The target was the TrbM protein from Burkholderiales: MRFKGHLRFAITALFLAGSAGAFAQDKACLMEGSFSIAGQKTEIKDCLQNGGVPTAQFKETCTGLAQTAAAMGGPPAKVTYMGACPAQAQGSCEGFFGKPMTSYYYKREPQTLGQVKSSCIAQGGKWK

The starting minibinder was: SEAARQLEQAFKAVVLRVLGPDSGLSREEVERRFEIYKLAAVLLSPRLYRFVERHRREYEARQ

Backbone model:
Amino acid sequence: MRFKGHLRFAITALFLAGSAGAFAQDKACLMEGSFSIAGQKTEIKDCLQNGGVPTAQFKETCTGLAQTAAAMGGPPAKVTYMGACPAQAQGSCEGFFGKPMTSYYYKREPQTLGQVKSSCIAQGGKWK
Amino acid sequence: SEAARQLEQAFKAVVLRVLGPDSGLSREEVERRFEIYKLAAVLLSPRLYRFVERHRREYEARQ
């Protein structure tokens, strides 16, 4: 007496909720804002990745940039700390001013992105 | 674009207020803000970096 085996493979994609204690939440800061300046609406979505700046100095950099955005007449930019900047950036600048940081851009118009690339290279960064 | 131009003008206005004689900020605070504005300018355009550098020199001349 033989039973026909049915091959049942169930690729159970085990989506573990990742590390519940992600202690690297301050290695990147995402800065998001929507500005209305003289009736012109502009959105920003930029991220800084820390590659070796002391944590306190990195946080001061992120808050200082967000406060600069607020001083320009918009609501304060939202700062979200995380372990790594989001994927699928439009481009990035690594090592500007020789600093161990990388900036990533997500909502830049093409002309503006070209200007940022020029700034990156002029200040010793690598553009990707 | 007009939006990019308005953003640049708003940034310049911030720099002039903070680096100006009437800010009331200590030299240490101005120096710290200068470093932030250099970073912000790189994230925006080479023109804004030169603007920040020029006004830092003018601030120093007034001290």

Nothing was measured in a lab: a prediction model supplied each structure and judged each effect from the interface.

## Trial 1: Val42→Lys

Against the target, Val42→Lys made for a far worse predicted binder. Val42, on the binder's second helix, had rested against target Phe97, and with lysine the model could not place the binder reliably. A charge was probably unwelcome beside that aromatic ring. The starting design remained the incumbent.

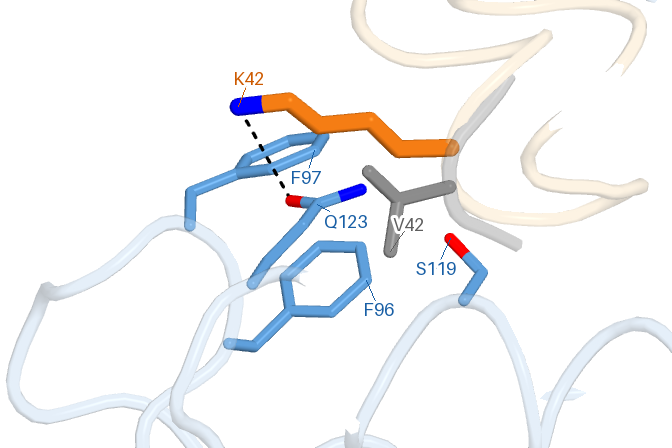
Val42→Lys, with the old side chain in gray, the new one in orange, and target Phe96, Phe97, Ser119 and Gln123 in blue. In every panel, a dashed line is a polar contact in that particular model; the text follows the consensus of the predictions, so the two can differ.

## Trial 2: Ile36→Glu

From what the model said, Ile36→Glu likely diminished binding severely, and it was dropped. This second-helix isoleucine had covered target Thr61, Gly64 and Leu65, whereas the variant found no convincing placement. Burying a carboxylate on that largely nonpolar patch was plausibly too costly.

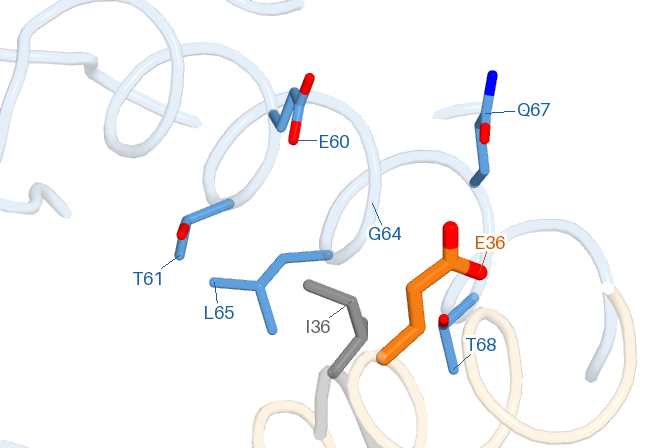
Ile36→Glu with target Glu60, Thr61, Gly64 and Leu65.

## Trial 3: Ala4→Ile/Leu43→Met

The verdict on Ala4→Ile/Leu43→Met was greatly improved predicted binding, making this the incumbent. On the second helix, Met43 kept leucine's contact with target Tyr105 and its backbone hydrogen bond to target Arg108, but exchanged target Leu65 for Asp46 and Leu48. Its flexible, unbranched chain may have reached further into the site.

On the first helix, Ile4 grazed target Glu109, Thr112 and Gln115, where alanine had made no lasting contact. Binder Ser45 and Tyr49 also gained hydrogen bonds to target Ser119 and Gln123, respectively. Neither substitution was tried alone, so the credit belonged to the pair.

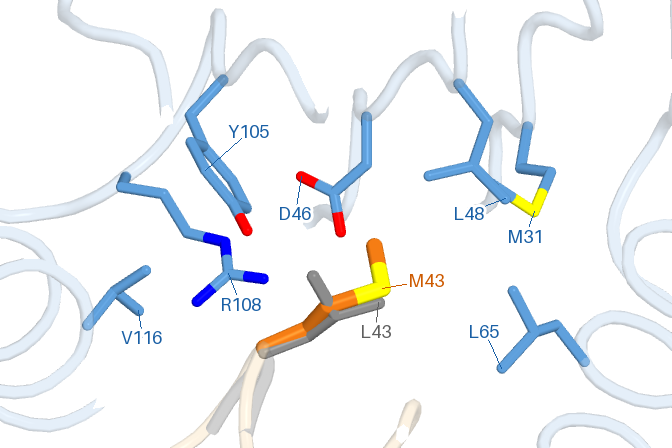
Leu43→Met with target Asp46, Leu48, Leu65, Tyr105 and Arg108.

## Trial 4: Ala3→Val/Ser45→Thr

Relative to the incumbent, Ala3→Val/Ser45→Thr made the modelled interaction neither stronger nor weaker, and was not kept. In the binder's loop, Thr45 preserved serine's contact with target Gln115 and its backbone hydrogen bond to target Ser119. Binder Val3 lost only alanine's faint contacts with target Gln40, Lys41 and Thr42.

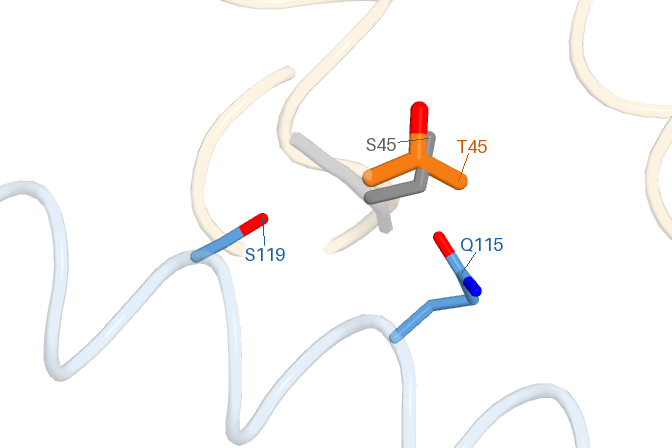
Ser45→Thr with target Gln115 and Ser119.

## Trial 5: Arg17→Asp

Adding Arg17→Asp was expected to make binding no different, so the incumbent stayed. The first-helix arginine had only brushed target Ala71, and aspartate had no consistent partner. The position seemed too peripheral for charge reversal to matter.

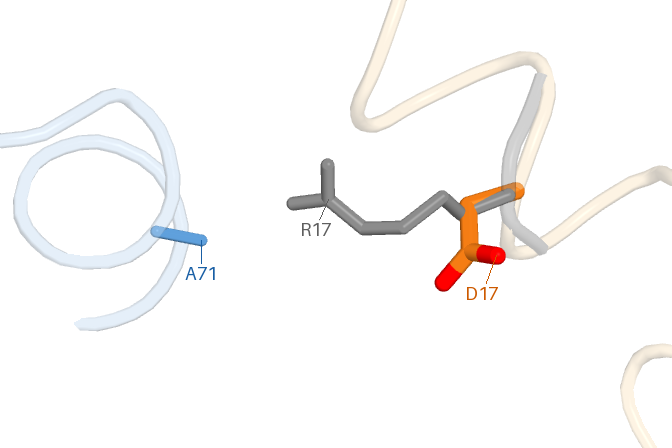
Arg17→Asp with target Ala71.

## Trial 6: Leu39→Ile

The model said Leu39→Ile strengthened the interface, and it joined the incumbent. Both isomers sat against target Leu65 and Phe96 from the second helix. Binder Ile4 gained target Gln111 and binder Val42 gained target Phe96, while Val42's packing against target Ser119 and the hydrogen bonds from binder Ser45 and Tyr49 disappeared. Branching nearer the backbone may have fitted this hydrophobic patch better, but the mixed contact changes gave no clear explanation.

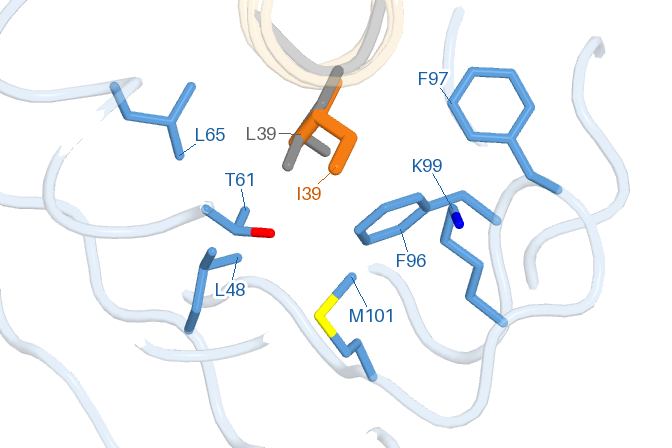
Leu39→Ile with target Thr61, Leu65, Phe96 and Phe97.

## Trial 7: Ile4→Met/Ser45→Glu

Ile4→Met/Ser45→Glu made for a much poorer predicted binder and was discarded. Binder Met4 lost target Gln111, and the loop's Glu45 lay against target Ile37 and Met72 instead of Gln115. Binder Ala10, Phe11 and Val14 all lost target Met72, suggesting a shifted pose that a new salt bridge from binder Glu35 to target Lys99 could not offset. The larger, charged loop residue was a plausible cause, though it was never isolated.

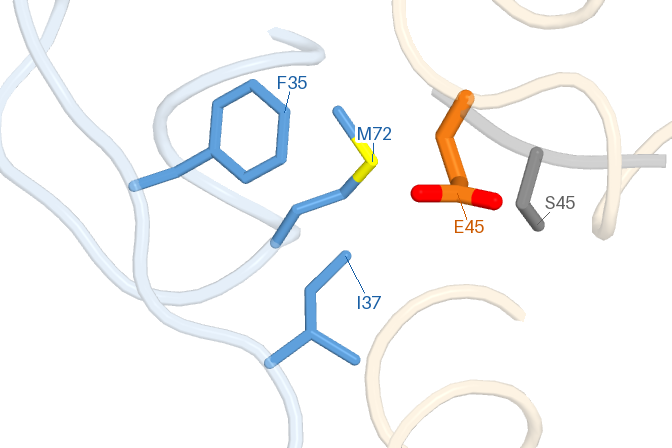
Ser45→Glu with target Phe35, Ile37 and Met72, the old binder overlaid on the new pose.

## Trial 8: Leu44→Lys

According to the model, Leu44→Lys likely had no effect on binding, and leucine stayed. Both side chains on the second helix merely skimmed target Thr112, Gln115 and Val116, so the charge could probably remain in water.

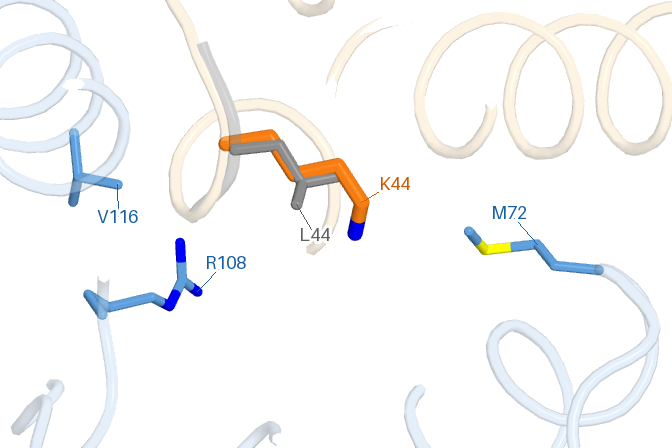
Leu44→Lys with target Met72, Arg108 and Val116.

## Trial 9: Ala3→Ser/Arg32→Lys

The computed verdict on Ala3→Ser/Arg32→Lys was essentially unchanged binding, and neither was retained. Binder Ser3 gave up faint contacts with target Gln40 and Thr42. On the second helix, Lys32 only grazed target Glu60, with which arginine had formed a salt bridge. That bridge apparently contributed little.

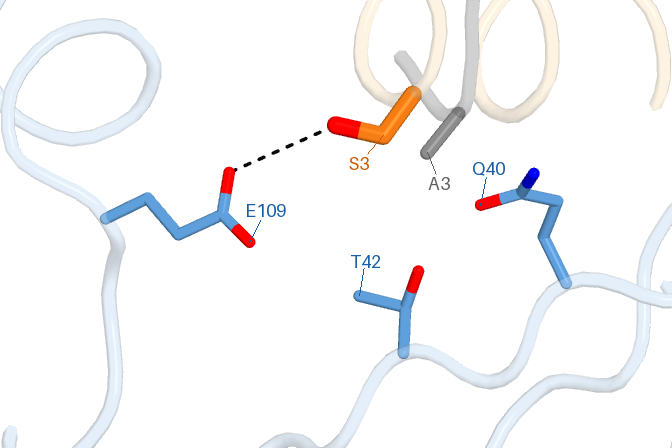
Ala3→Ser with target Gln40, Thr42 and Glu109.

## Trial 10: Arg32→Tyr/Lys38→Met

Compared with the incumbent, Arg32→Tyr/Lys38→Met left the predicted interaction about as strong, and was set aside. Binder Tyr32 replaced the salt bridge to target Glu60 with a hydrogen bond to that residue's backbone. Binder Met38 leaned on target Phe97 as lysine had, suggesting that the contact relied on the nonpolar part of the chain.

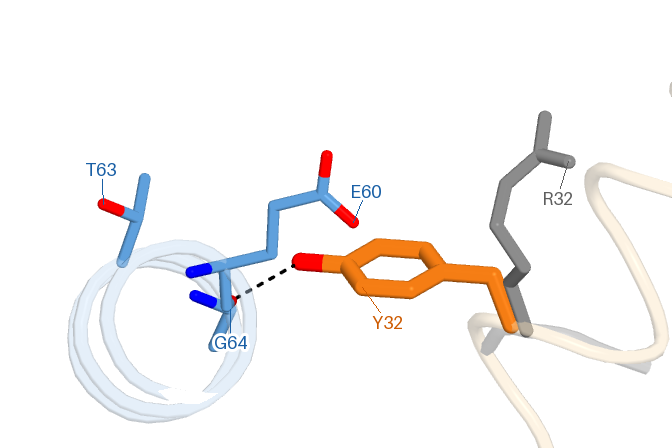
Arg32→Tyr with target Glu60, Thr63 and Gly64.

## Trial 11: Gln6→Asn/Ala41→Gly

Introducing Gln6→Asn/Ala41→Gly was predicted to make little difference to binding, so the incumbent held. The shorter Asn6 on the first helix kept target Ile37 but lost Ala38. Binder residue 41 only brushed target Ser119, with or without its methyl group.

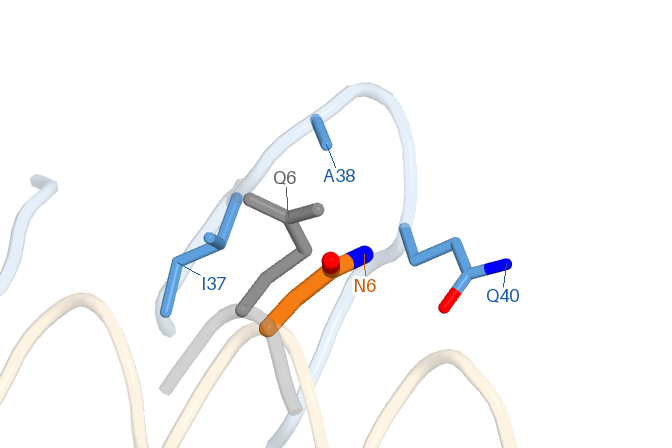
Gln6→Asn with target Ile37, Ala38 and Gln40.

## Trial 12: Ala3→Thr/Val42→Tyr

The model said Ala3→Thr/Val42→Tyr weakened the interface, and the pair was rejected. Binder Thr3 settled against target Thr42, while binder Tyr42 kept valine's partners and added target Cys93, Cys120 and a hydrogen bond to the Phe97 backbone. However, binder Gln6 lost target Ala38, binder Ile36 lost target Thr61, and binder Arg32 lost its salt bridge. The bulky ring may have disturbed the overall fit despite its extra contacts, although a role for Thr3 could not be excluded.

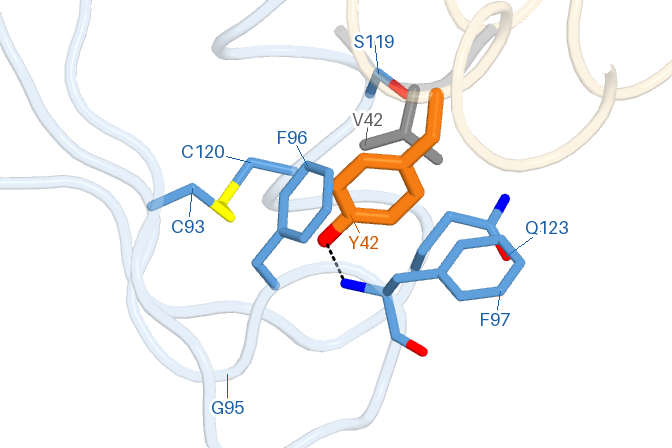
Val42→Tyr with target Cys93, Phe96, Phe97, Cys120 and Gln123.

## Trial 13: Gln6→Ile/Ile36→Arg

Against the target, Gln6→Ile/Ile36→Arg gave a far worse binder in the prediction and was dropped. Binder Gln6 had touched target Ile37 and Ala38, and binder Ile36 had covered target Thr61, Gly64 and Leu65, but the variant could not be positioned with confidence. The resemblance to Ile36→Glu suggested that this patch disfavored either charge, though Ile6 may have contributed.

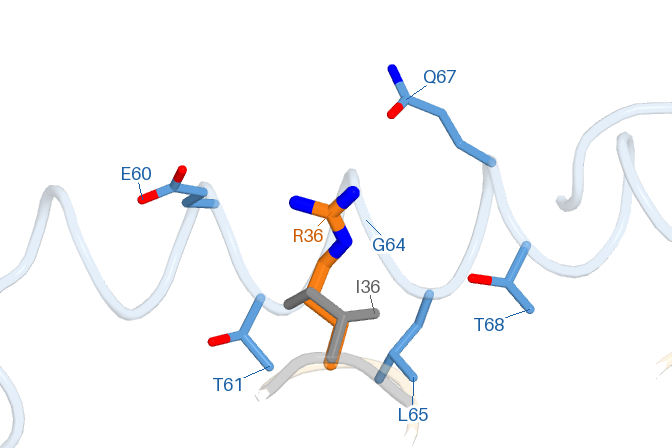
Ile36→Arg with target Thr61, Gly64 and Leu65, the variant overlaid on the earlier design's pose.

## Trial 14: Glu35→Asn

Going by the model, Glu35→Asn likely did not alter binding, and glutamate stayed. This second-helix residue had made only glancing contact with target Lys99, so there was apparently little to lose when asparagine let it go.

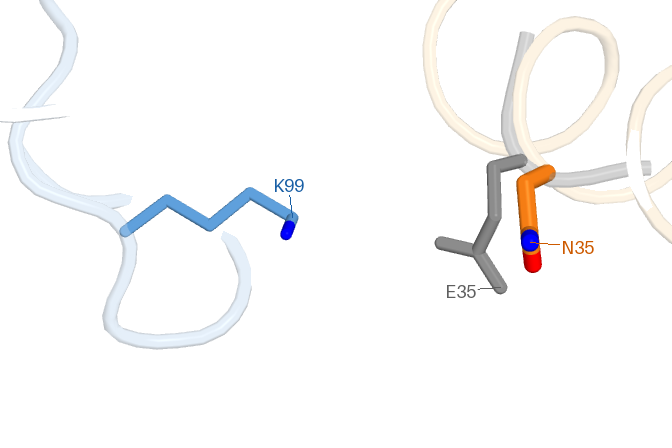
Glu35→Asn with target Lys99.

## Trial 15: Ile4→Leu

The verdict on Ile4→Leu was unchanged predicted binding, leaving the incumbent in place. Leucine traded isoleucine's contact with target Gln111 for light touches on target Thr112 and Gln115, suggesting that the exact fit here mattered little.

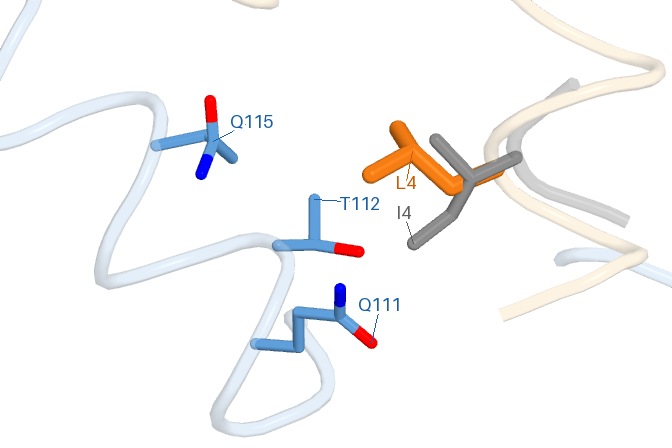
Ile4→Leu with target Gln111, Thr112 and Gln115.

## Trial 16: Tyr37→Phe/Tyr49→Val

Relative to the incumbent, Tyr37→Phe/Tyr49→Val made the modelled interaction stronger, and both were carried forward. Phe37 on the second helix still met target Thr68, and Val49 on the third still met target Phe97 and Gln123. Binder Glu35 gained a salt bridge to target Lys99 as binder Arg32 lost its own, and binder Ile39 reached target Thr61. Shedding hydroxyl groups may have made burial easier, but the contacts did not reveal which substitution helped.

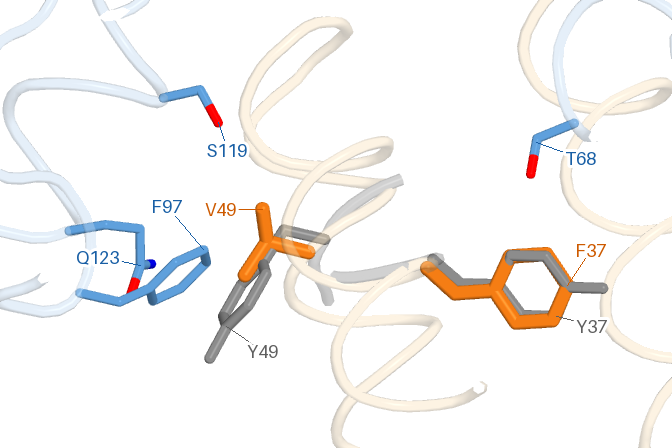
Tyr37→Phe/Tyr49→Val with target Thr68, Phe97, Ser119 and Gln123.

## Trial 17: Ile4→Val

Adding Ile4→Val was expected to leave binding about the same, and it was not adopted. Valine, one carbon smaller and similarly branched, preserved the contact with target Gln111.

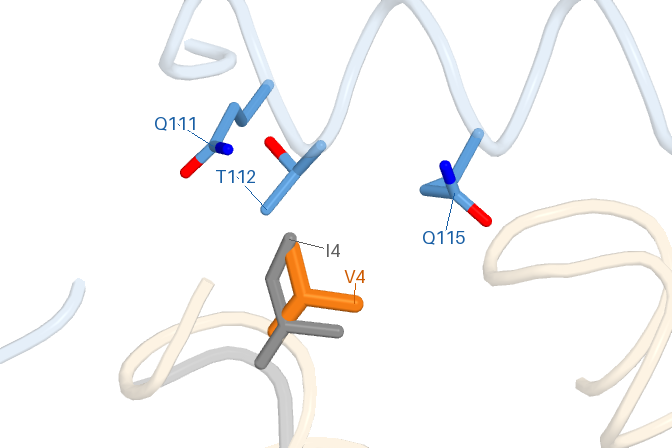
Ile4→Val with target Gln111, Thr112 and Gln115.

## The resulting design

The best design carried Ala4→Ile/Tyr37→Phe/Leu39→Ile/Leu43→Met/Tyr49→Val. It had a confidently modelled interface and was predicted to bind far better than the start.

Its sequence was: SEAIRQLEQAFKAVVLRVLGPDSGLSREEVERRFEIFKIAAVMLSPRLVRFVERHRREYEARQ

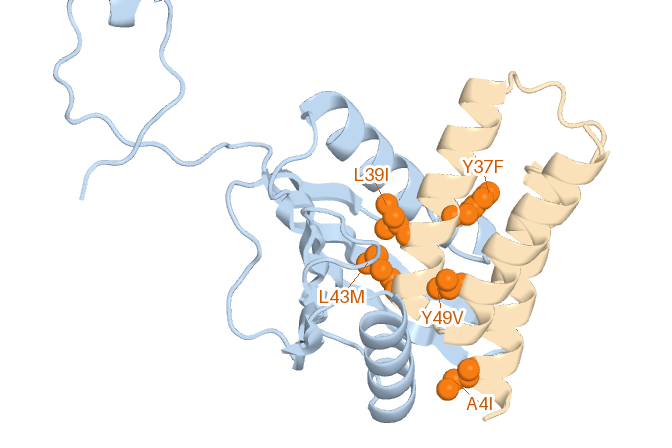
The final complex, with the target in pale blue, the binder in pale orange, and side chains that differ from the start as orange spheres.

The predictions favored a hydrophobic face on the binder's second helix: Ile36 over target Gly64, Ile39 against target Leu65 and Phe96, a compact Val42 against target Phe96 and Phe97, and Met43 reaching target Leu48 and Tyr105. Met43 was supported only together with Ile4, and the nonpolar Phe37 and Val49 only as a pair. On the first helix, Leu7, Ala10, Phe11 and Val14 surrounded target Met72, though they were never varied.

Binder position 4 accepted isoleucine, leucine or valine, and the substitutions tried at 17, 32, 35, 38 and 44 made little predicted difference. The predictions argued against charge at binder positions 36 and 42. More tentatively, because the evidence came from paired substitutions, they favored avoiding a bulky ring at 42 and keeping loop residue 45 small and neutral.